# A nanobody against the sensor TorS

The target is TorS, the TMAO reductase system sensor from Cognatishimia, possibly a single domain of it: MLDHQKINQLRNDLGAEGFAEIVDIFYEEVEEVFGRIQNDGASGTDMHFLKGSGANVGFAAFSKTCQIAEHSLNEGAQADLDAVRSSFYQSKQAFVAEFLEDQS

The starting nanobody, numbered sequentially rather than by an antibody scheme: QVQLVESGGGLVQAGGSLRLSCAASGITSSIEQVGWYRQAPGKERELVAGIELKSGFPYYADSVKGRFTISRDNAKNTVYLQMNSLKPEDTAVYYCAAFVLRGNPRAYWGQGTQVTVSS

Modelled complex:
């Protein structure tokens, strides 16, 4: 699920190119973290970073999933990292689908 | 320019299985993810399953987790959805979608294939 209002406001404020650059940077940051945690495991700090980054671009469901993982890791429990990855990829698809619906 | 053709739909009894195929043609090198969506009459289209093509990482809606499996055959530019333990609530038109997510974002959609699960 996406925060549609926030996404539209960011697109309007930054213009199409500026918004696309912010989203591309966000994607690179998330994929870099995913690559690192695959090798080294995840920390609460990793999930805190992803939570904030997701919220900033309007990936609300991804941000919430990261918050749940952050809480679990901070308590010394296991986190469902497949759920974090799943939420990211689902949000990327939804973002394109809603972008095209808004443009048509 | 990407064309998607779904196949494999049909009528099946509850508890049965079907395998859907999505064959892609055209300029497919920029496609990053492929997903299966479904739309039942009077409902909004919903994600069922998807796959990130570079890594092969699959993901599923909660309603189908453990029953459906998405997979790919890169040599054939084809993505499959194996649907097991089908329920009447799985009845819908199933659409394949291919996504370009960077640069010039865009989605390509197939025409859909009907899946009907009788009780």
């Amino acid at each position: 699920m996406l925060d549609h209002q926030k996404i539209n406001q960011l697109r309007n404020d930054l213009g199409a190119e500026g918004f696309a650059e912010i989203v591309d940077i966000f994607y690179e940051e998330v994929e870099e973290v995913f690559g690192r945690i695959q090798n080294d495991g995840a920390s609460g700090t990793d999930m805190h970073f992803l939570k904030g980054s997701g919220a900033n671009v309007g990936f609300a469901a991804f941000s919430k999933t990261c918050q749940i993982a952050e809480h679990s890791l901070n308590e010394g429990a296991q986190a469902d990292l497949d759920a974090v990855r799943s939420s990211f990829y689902q949000s990327k698809q939804a973002f394109v689908a809603e972008f095209l619906e808004d443009q048509s | 320019q990407v064309q998607l053709v779904e196949s494999g739909g049909g009528l099946v009894q509850a508890g049965g299985s079907l395998r859907l195929s999505c064959a892609a043609s055209g300029i497919t090198s920029s496609i990053e993810q492929v997903g299966w969506y479904r739309q039942a009459p009077g409902k909004e289209r919903e994600l069922v399953a998807g796959i990130e093509l570079k890594s092969g990482f699959p993901y599923y809606a909660d309603s189908v987790k453990g029953r459906f499996t998405i997979s790919r055959d890169n040599a054939k530019n084809t993505v499959y959805l194996q649907m097991n333990s089908l329920k009447p609530e799985d009845t819908a038109v199933y659409y394949c979608a291919a996504f370009v997510l960077r640069g010039n974002p865009r989605a390509y959609w197939g025409q859909g294939t009907q899946v009907t699960v009788s009780s």

All structures and changes in binding described here are predicted, not measured.

## The CDR3 and CDR2 loops

The first round makes p.Val100Glu in the binder's CDR3, where valine only grazes target Val96. The variant seems, in prediction, to bind about as strongly as the incumbent, the best design so far, and is not kept. Glutamate is just as peripheral, probably explaining the tolerance.

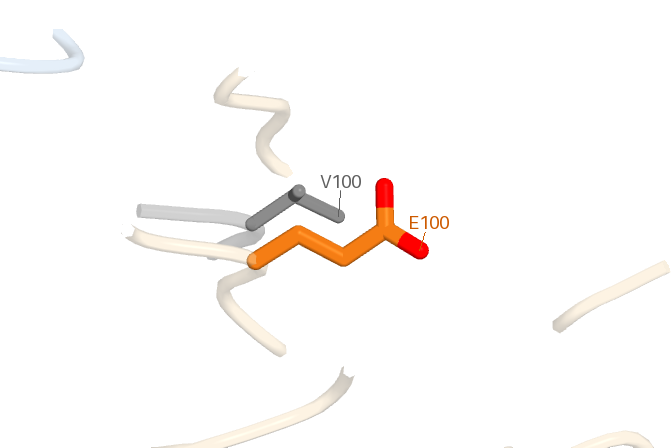
The p.Val100Glu site, with no target residue near enough to draw; close-ups show old side chains in gray, new ones in orange and target residues in blue. These views use one predicted model apiece and draw its polar contacts as dashes; the description keeps to bonds found in a majority of the models.

Next, p.Tyr59Asn replaces a CDR2 ring that rests on target Ser86, Tyr89, Gln90 and Gln93 and hydrogen-bonds to Gln93. In simulations, the variant is predicted to bind less favorably than the incumbent. No reliable pose emerges, but asparagine is plausibly too small to cover this patch.

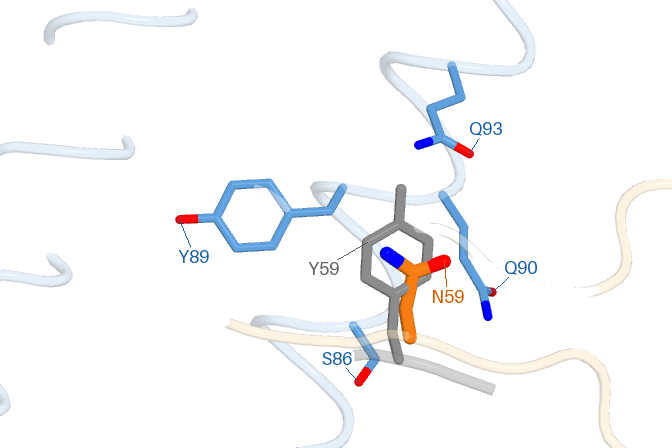
The p.Tyr59Asn change beside target Ser86, Tyr89, Gln90 and Gln93.

Also in CDR2, p.Glu52Tyr alters a side chain lying against target Tyr89. This form is predicted to perform far worse than the incumbent. Its placement is uncertain, so crowding by the ring is only a guess.

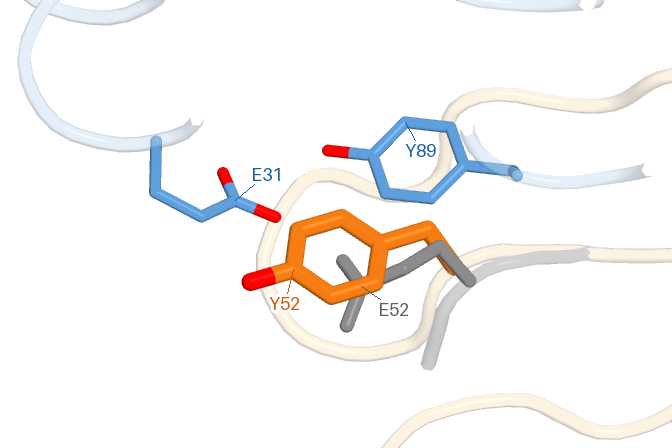
The p.Glu52Tyr change with target Glu31 and Tyr89.

The pair p.Tyr59Lys/p.Arg106Lys removes the Tyr59 ring and a CDR3 arginine that brushes target Val96 and Leu100. Predicted binding is far weaker than the incumbent's. The complex cannot be modelled with confidence; the lost ring is a suspect, but the changes cannot be separated.

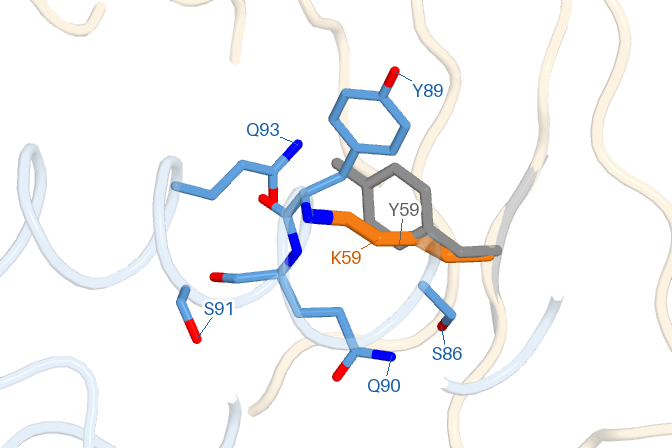
The p.Tyr59Lys change, laid onto the earlier pose, near target Ser86, Tyr89, Gln90 and Gln93.

In p.Ser55Tyr/p.Phe57Ile, the CDR2 serine skims target Arg85 and Tyr89, while the phenylalanine covers Asp82, Arg85, Ser86 and Tyr89. The variant is computed to bind about as favorably as the incumbent, which stays. Binder Tyr55 hardly reaches the target, and Ile57 retains target Arg85 and Tyr89, suggesting that a smaller hydrophobic group can serve here.

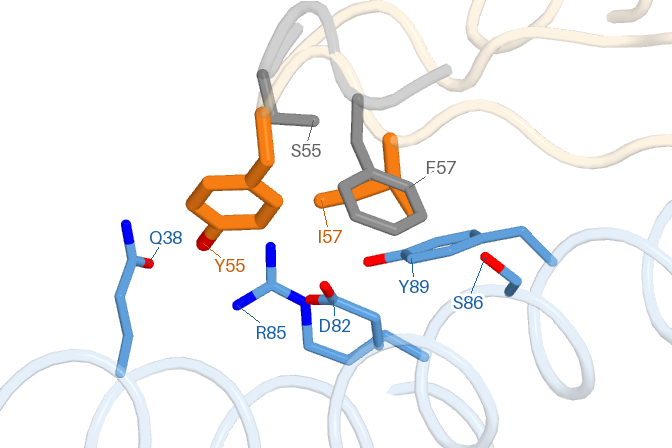
The p.Ser55Tyr/p.Phe57Ile changes with target Asp82, Arg85, Ser86 and Tyr89.

## Along the target helix from Tyr89 to Glu98

The change p.Leu101Glu replaces a CDR3 leucine resting on target Lys92 and Val96. This form is predicted to outperform the incumbent and takes its place. Glutamate keeps both contacts and adds a salt bridge to target Lys92, the likely source of the gain: its carbon stem still packs while its tip meets an opposite charge. Binder Gln33 also gains a hydrogen bond to the backbone of target Tyr89.

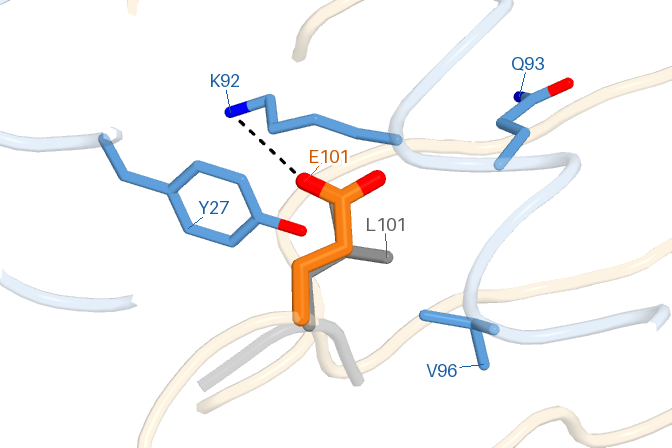
The p.Leu101Glu change with target Tyr27, Lys92, Gln93 and Val96.

On this background, p.Glu52Tyr again replaces the glutamate touching target Tyr89. The modelled variant appears to bind less strongly than the incumbent. Tyrosine packs against the same residue, so the contacts do not explain the loss.

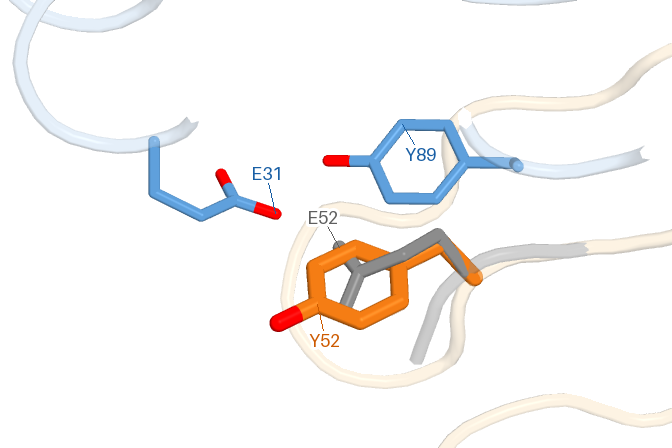
The p.Glu52Tyr change beside target Glu31 and Tyr89.

With p.Tyr59Pro, the binder gives up the ring that contacts target Ser86, Tyr89, Gln90 and Gln93. In simulations, predicted binding is far less favorable than the incumbent's. No dependable pose results; proline lacks tyrosine's reach and may also distort the backbone.

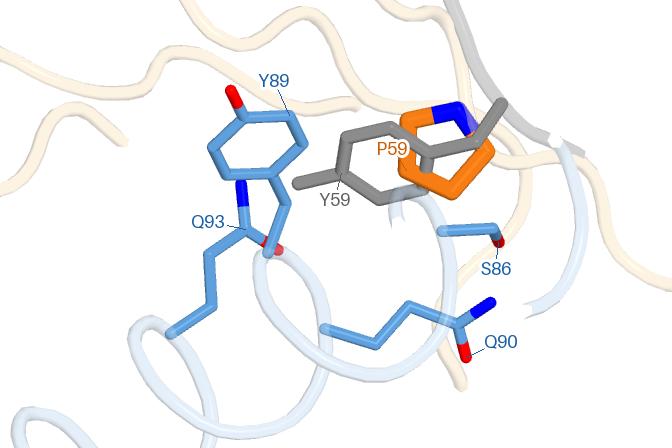
The p.Tyr59Pro change, laid onto the earlier pose, with target Ser86, Tyr89, Gln90 and Gln93.

In CDR3, p.Phe99Thr replaces a ring lying on target Gln93 and Val96. The form performs better in prediction and becomes the incumbent. Threonine still touches target Val96 and hydrogen-bonds to Gln93. Binder Tyr37 switches its hydrogen bond from target Gln93 to Glu98, and binder Tyr59 loses its bond to Gln93. A small polar side chain probably suits the glutamine and lets neighboring residues settle closer.

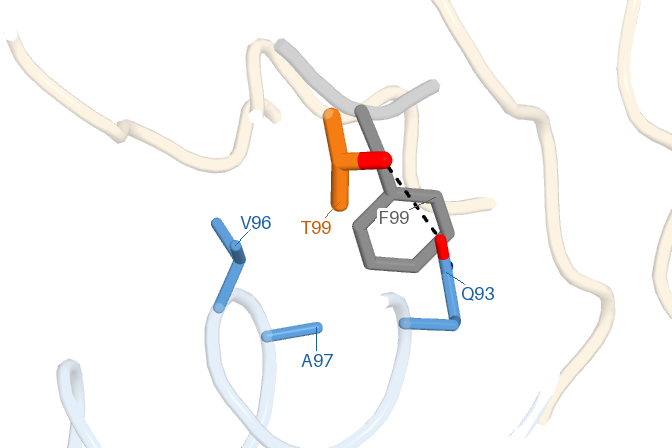
The p.Phe99Thr change with target Gln93, Val96 and Ala97.

Now p.Tyr59Thr shortens a side chain still packed on target Ser86, Tyr89 and Gln90. The variant is expected to bind far less strongly than the incumbent. Threonine merely grazes target Tyr89 and Gln93, the pose shifts, and binder Gln33 and Tyr37 lose hydrogen bonds. Since the tyrosine's own bond was already gone, its ring seems to be what matters.

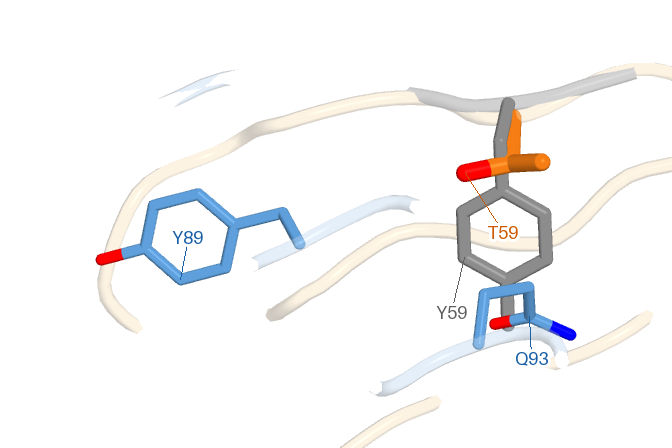
The p.Tyr59Thr change near target Tyr89 and Gln93, with the old binder laid onto the new pose.

The pair p.Glu32Asp/p.Glu52Asp shortens two acids, one in CDR1 without lasting target contact and one against target Tyr89. In simulations, the variant is predicted to bind more favorably, and it becomes the incumbent. Binder Asp32 remains out of contact, Asp52 keeps target Tyr89, and binder Thr99 gains packing on target Gln93 and Ala97, though CDR3 loses contacts with target Asp24 and Val96. The fit may be snugger, but neither change can be credited alone.

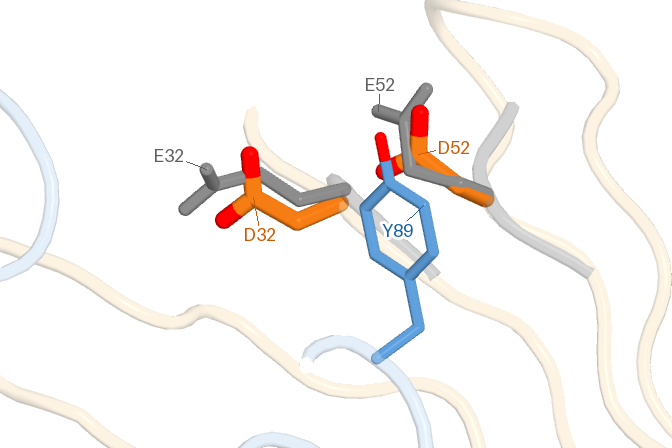
The p.Glu32Asp/p.Glu52Asp changes with target Tyr89.

## CDR1 and its neighboring loops

The change p.Gly35Ile adds a side chain where CDR1 only just meets target Gln93. This form is computed to perform far worse than the incumbent. Isoleucine makes no stable target contact, the pose moves, and binder Tyr37 loses target Glu98. There is probably no room for this bulk.

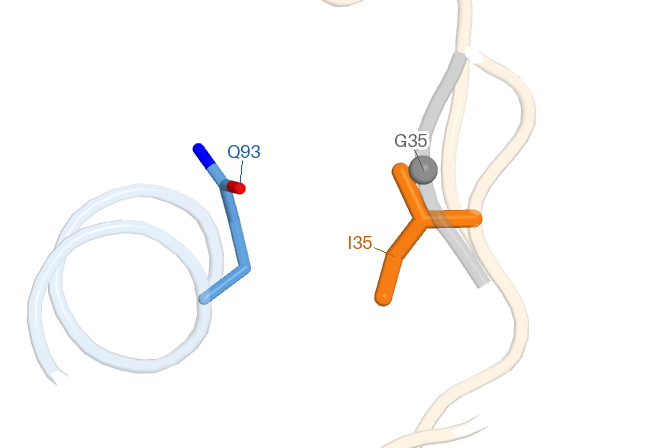
The p.Gly35Ile change near target Gln93.

With p.Phe57Met, a flexible chain replaces the ring over target Asp82, Arg85, Ser86 and Tyr89. Predicted binding seems about as strong as the incumbent's, and phenylalanine stays. Methionine keeps all but target Asp82, again suggesting that hydrophobic coverage is enough.

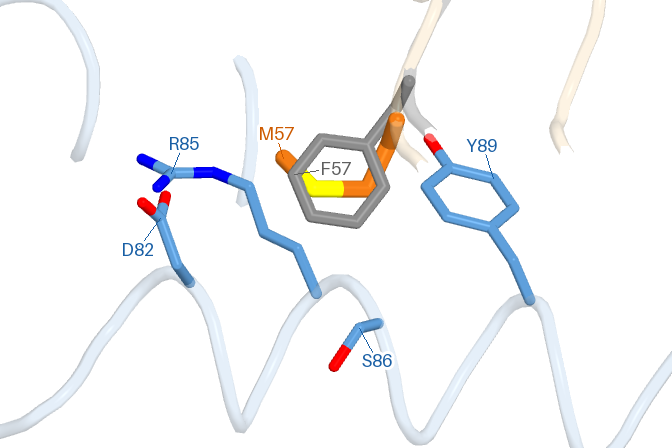
The p.Phe57Met change with target Asp82, Arg85, Ser86 and Tyr89.

The pair p.Gln33Tyr/p.Phe57Gln alters that same ring and a glutamine that packs on target Tyr89 and Gln93 and bonds to the Tyr89 backbone. Computed binding is far less favorable than the incumbent's. In a shifted pose, binder Tyr33 bonds to target Gln90, Gln57 scarcely makes contact, and Tyr59 leaves target Ser86 and Tyr89. Losing the hold around target Tyr89 is a plausible cause, and either change could be responsible.

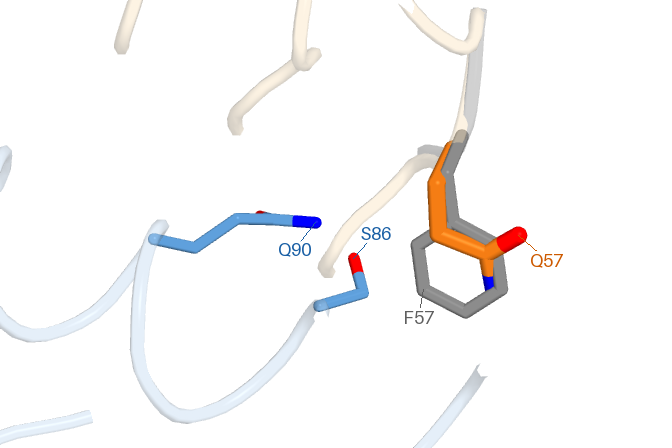
The p.Phe57Gln change near target Ser86 and Gln90, with the old binder laid onto the new pose.

In p.Val34Met/p.Pro105Gly, the CDR1 valine brushes target Gln93 and the CDR3 proline rests on target Val96 and Leu100. The form is predicted to fare far worse than the incumbent. Neither replacement packs well on the target, binder Gln33 and Tyr37 lose hydrogen bonds, and binder Asp52 nears the like-charged target Glu31. Glycine may loosen the loop, or methionine may disturb the fold.

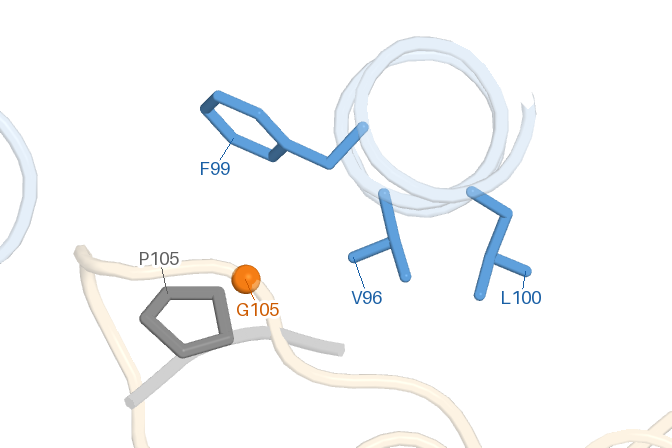
The p.Pro105Gly change with target Val96, Phe99 and Leu100.

## Side chains around target Gln93

The reversal p.Thr99Phe removes a threonine that bonds to target Gln93 and packs on Gln93, Val96 and Ala97. The variant is expected to bind far less strongly than the incumbent. Phenylalanine keeps the packing on target Gln93 and Val96. Binder Gln33, Tyr37 and Tyr59 all bond to target Gln93, but Tyr37 leaves target Glu98, suggesting that the ring forces a poorer arrangement.

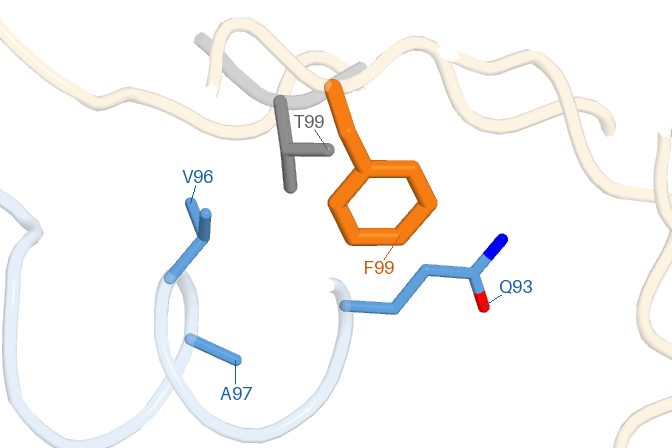
The p.Thr99Phe change with target Gln93, Val96 and Ala97.

Returning to CDR2, p.Tyr59Asn replaces the ring on target Ser86, Tyr89 and Gln90. In simulations, the variant is predicted to bind less favorably than the incumbent. Asparagine retains target Ser86 and Gln90 but misses Tyr89, and binder Thr99 loses its bond to target Gln93, consistent with the ring bracing the interface.

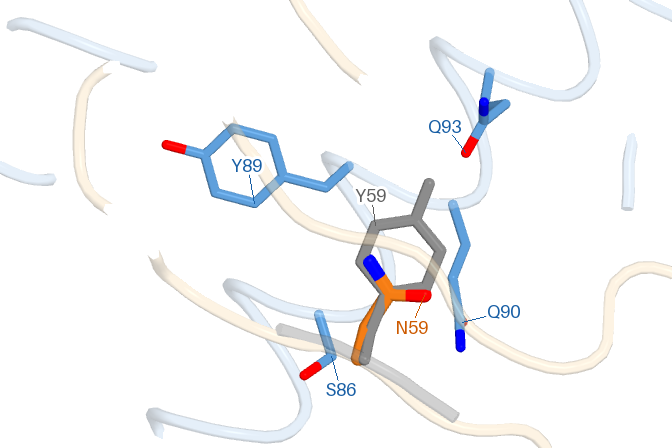
The p.Tyr59Asn change with target Ser86, Tyr89, Gln90 and Gln93.

The change p.Ala107Tyr enlarges a CDR3 residue that sits against target Ala97. Predicted performance is far worse than the incumbent's. Tyrosine touches target Gln93, Val96, Ala97 and Glu101 and bonds to the Gln93 backbone, but binder Tyr37 loses target Glu98 and binder Asp52 approaches target Glu31. The ring probably earns its contacts by displacing better ones.

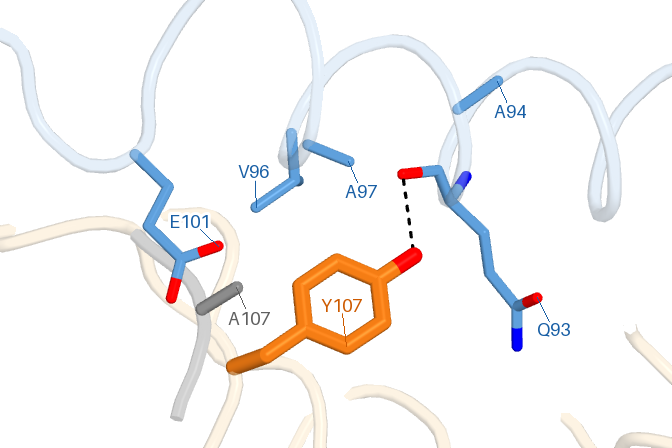
The p.Ala107Tyr change with target Gln93, Ala94, Val96, Ala97 and Glu101.

With p.Tyr59Met, a flexible hydrophobic chain replaces the ring on target Ser86, Tyr89 and Gln90. Modelled binding appears far weaker than the incumbent's. No trustworthy pose is found, but hydrophobicity alone seems no substitute for tyrosine's flat surface.

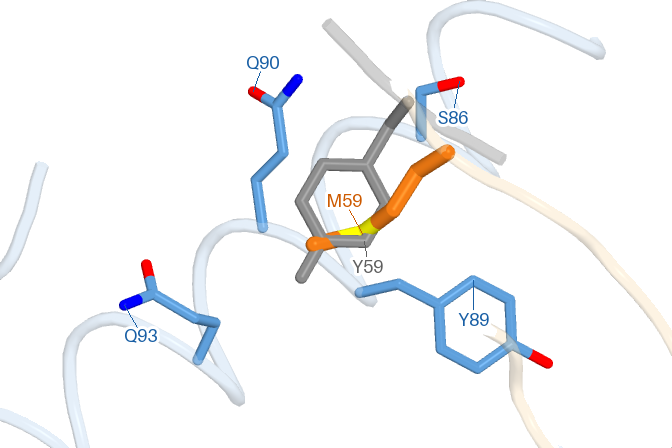
The p.Tyr59Met change beside target Ser86, Tyr89, Gln90 and Gln93.

## What TorS wants from a binder

The best design carries p.Glu32Asp/p.Glu52Asp/p.Phe99Thr/p.Leu101Glu and is predicted to bind far better than the start, with a confidently modelled interface: QVQLVESGGGLVQAGGSLRLSCAASGITSSIDQVGWYRQAPGKERELVAGIDLKSGFPYYADSVKGRFTISRDNAKNTVYLQMNSLKPEDTAVYYCAATVERGNPRAYWGQGTQVTVSS

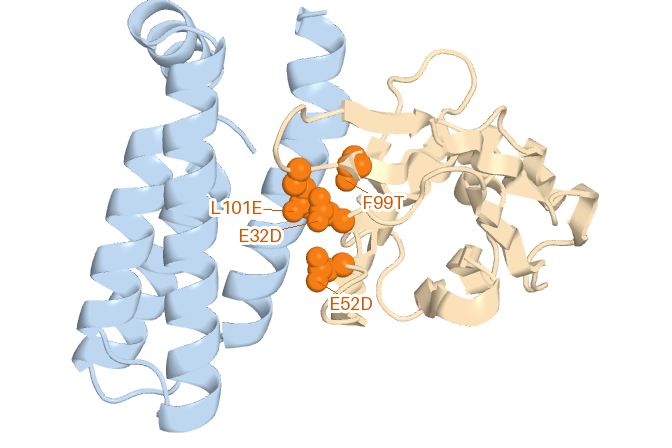
The final complex, with the target in pale blue, the binder in pale orange and side chains that differ from the start as orange spheres.

The predictions favor a binder that lies along the target's helical face from Asp82 to Glu101. Around target Tyr89, they favor tyrosine at binder position 59, where every replacement fares worse, and a hydrophobic residue at 57, where methionine matches phenylalanine. Binder Gln33 and Asp52 complete this patch, with Asp52 tested only alongside Asp32.

Further along, they favor a small hydrogen-bonding threonine at binder 99 for target Gln93, and glutamate at binder 101 for target Lys92. Binder Pro105 covers target Val96 and Leu100. Binder Arg102 pairs with target Glu28, and the framework's Tyr37 and Trp109 bond to target Glu98 and Glu101, although these three are never varied.

The predictions disfavor bulky side chains at binder positions 35, 52, 99 and 107. Several large losses coincide with breaking the bond from binder Tyr37 to target Glu98, so preserving that arrangement looks more useful than adding contacts.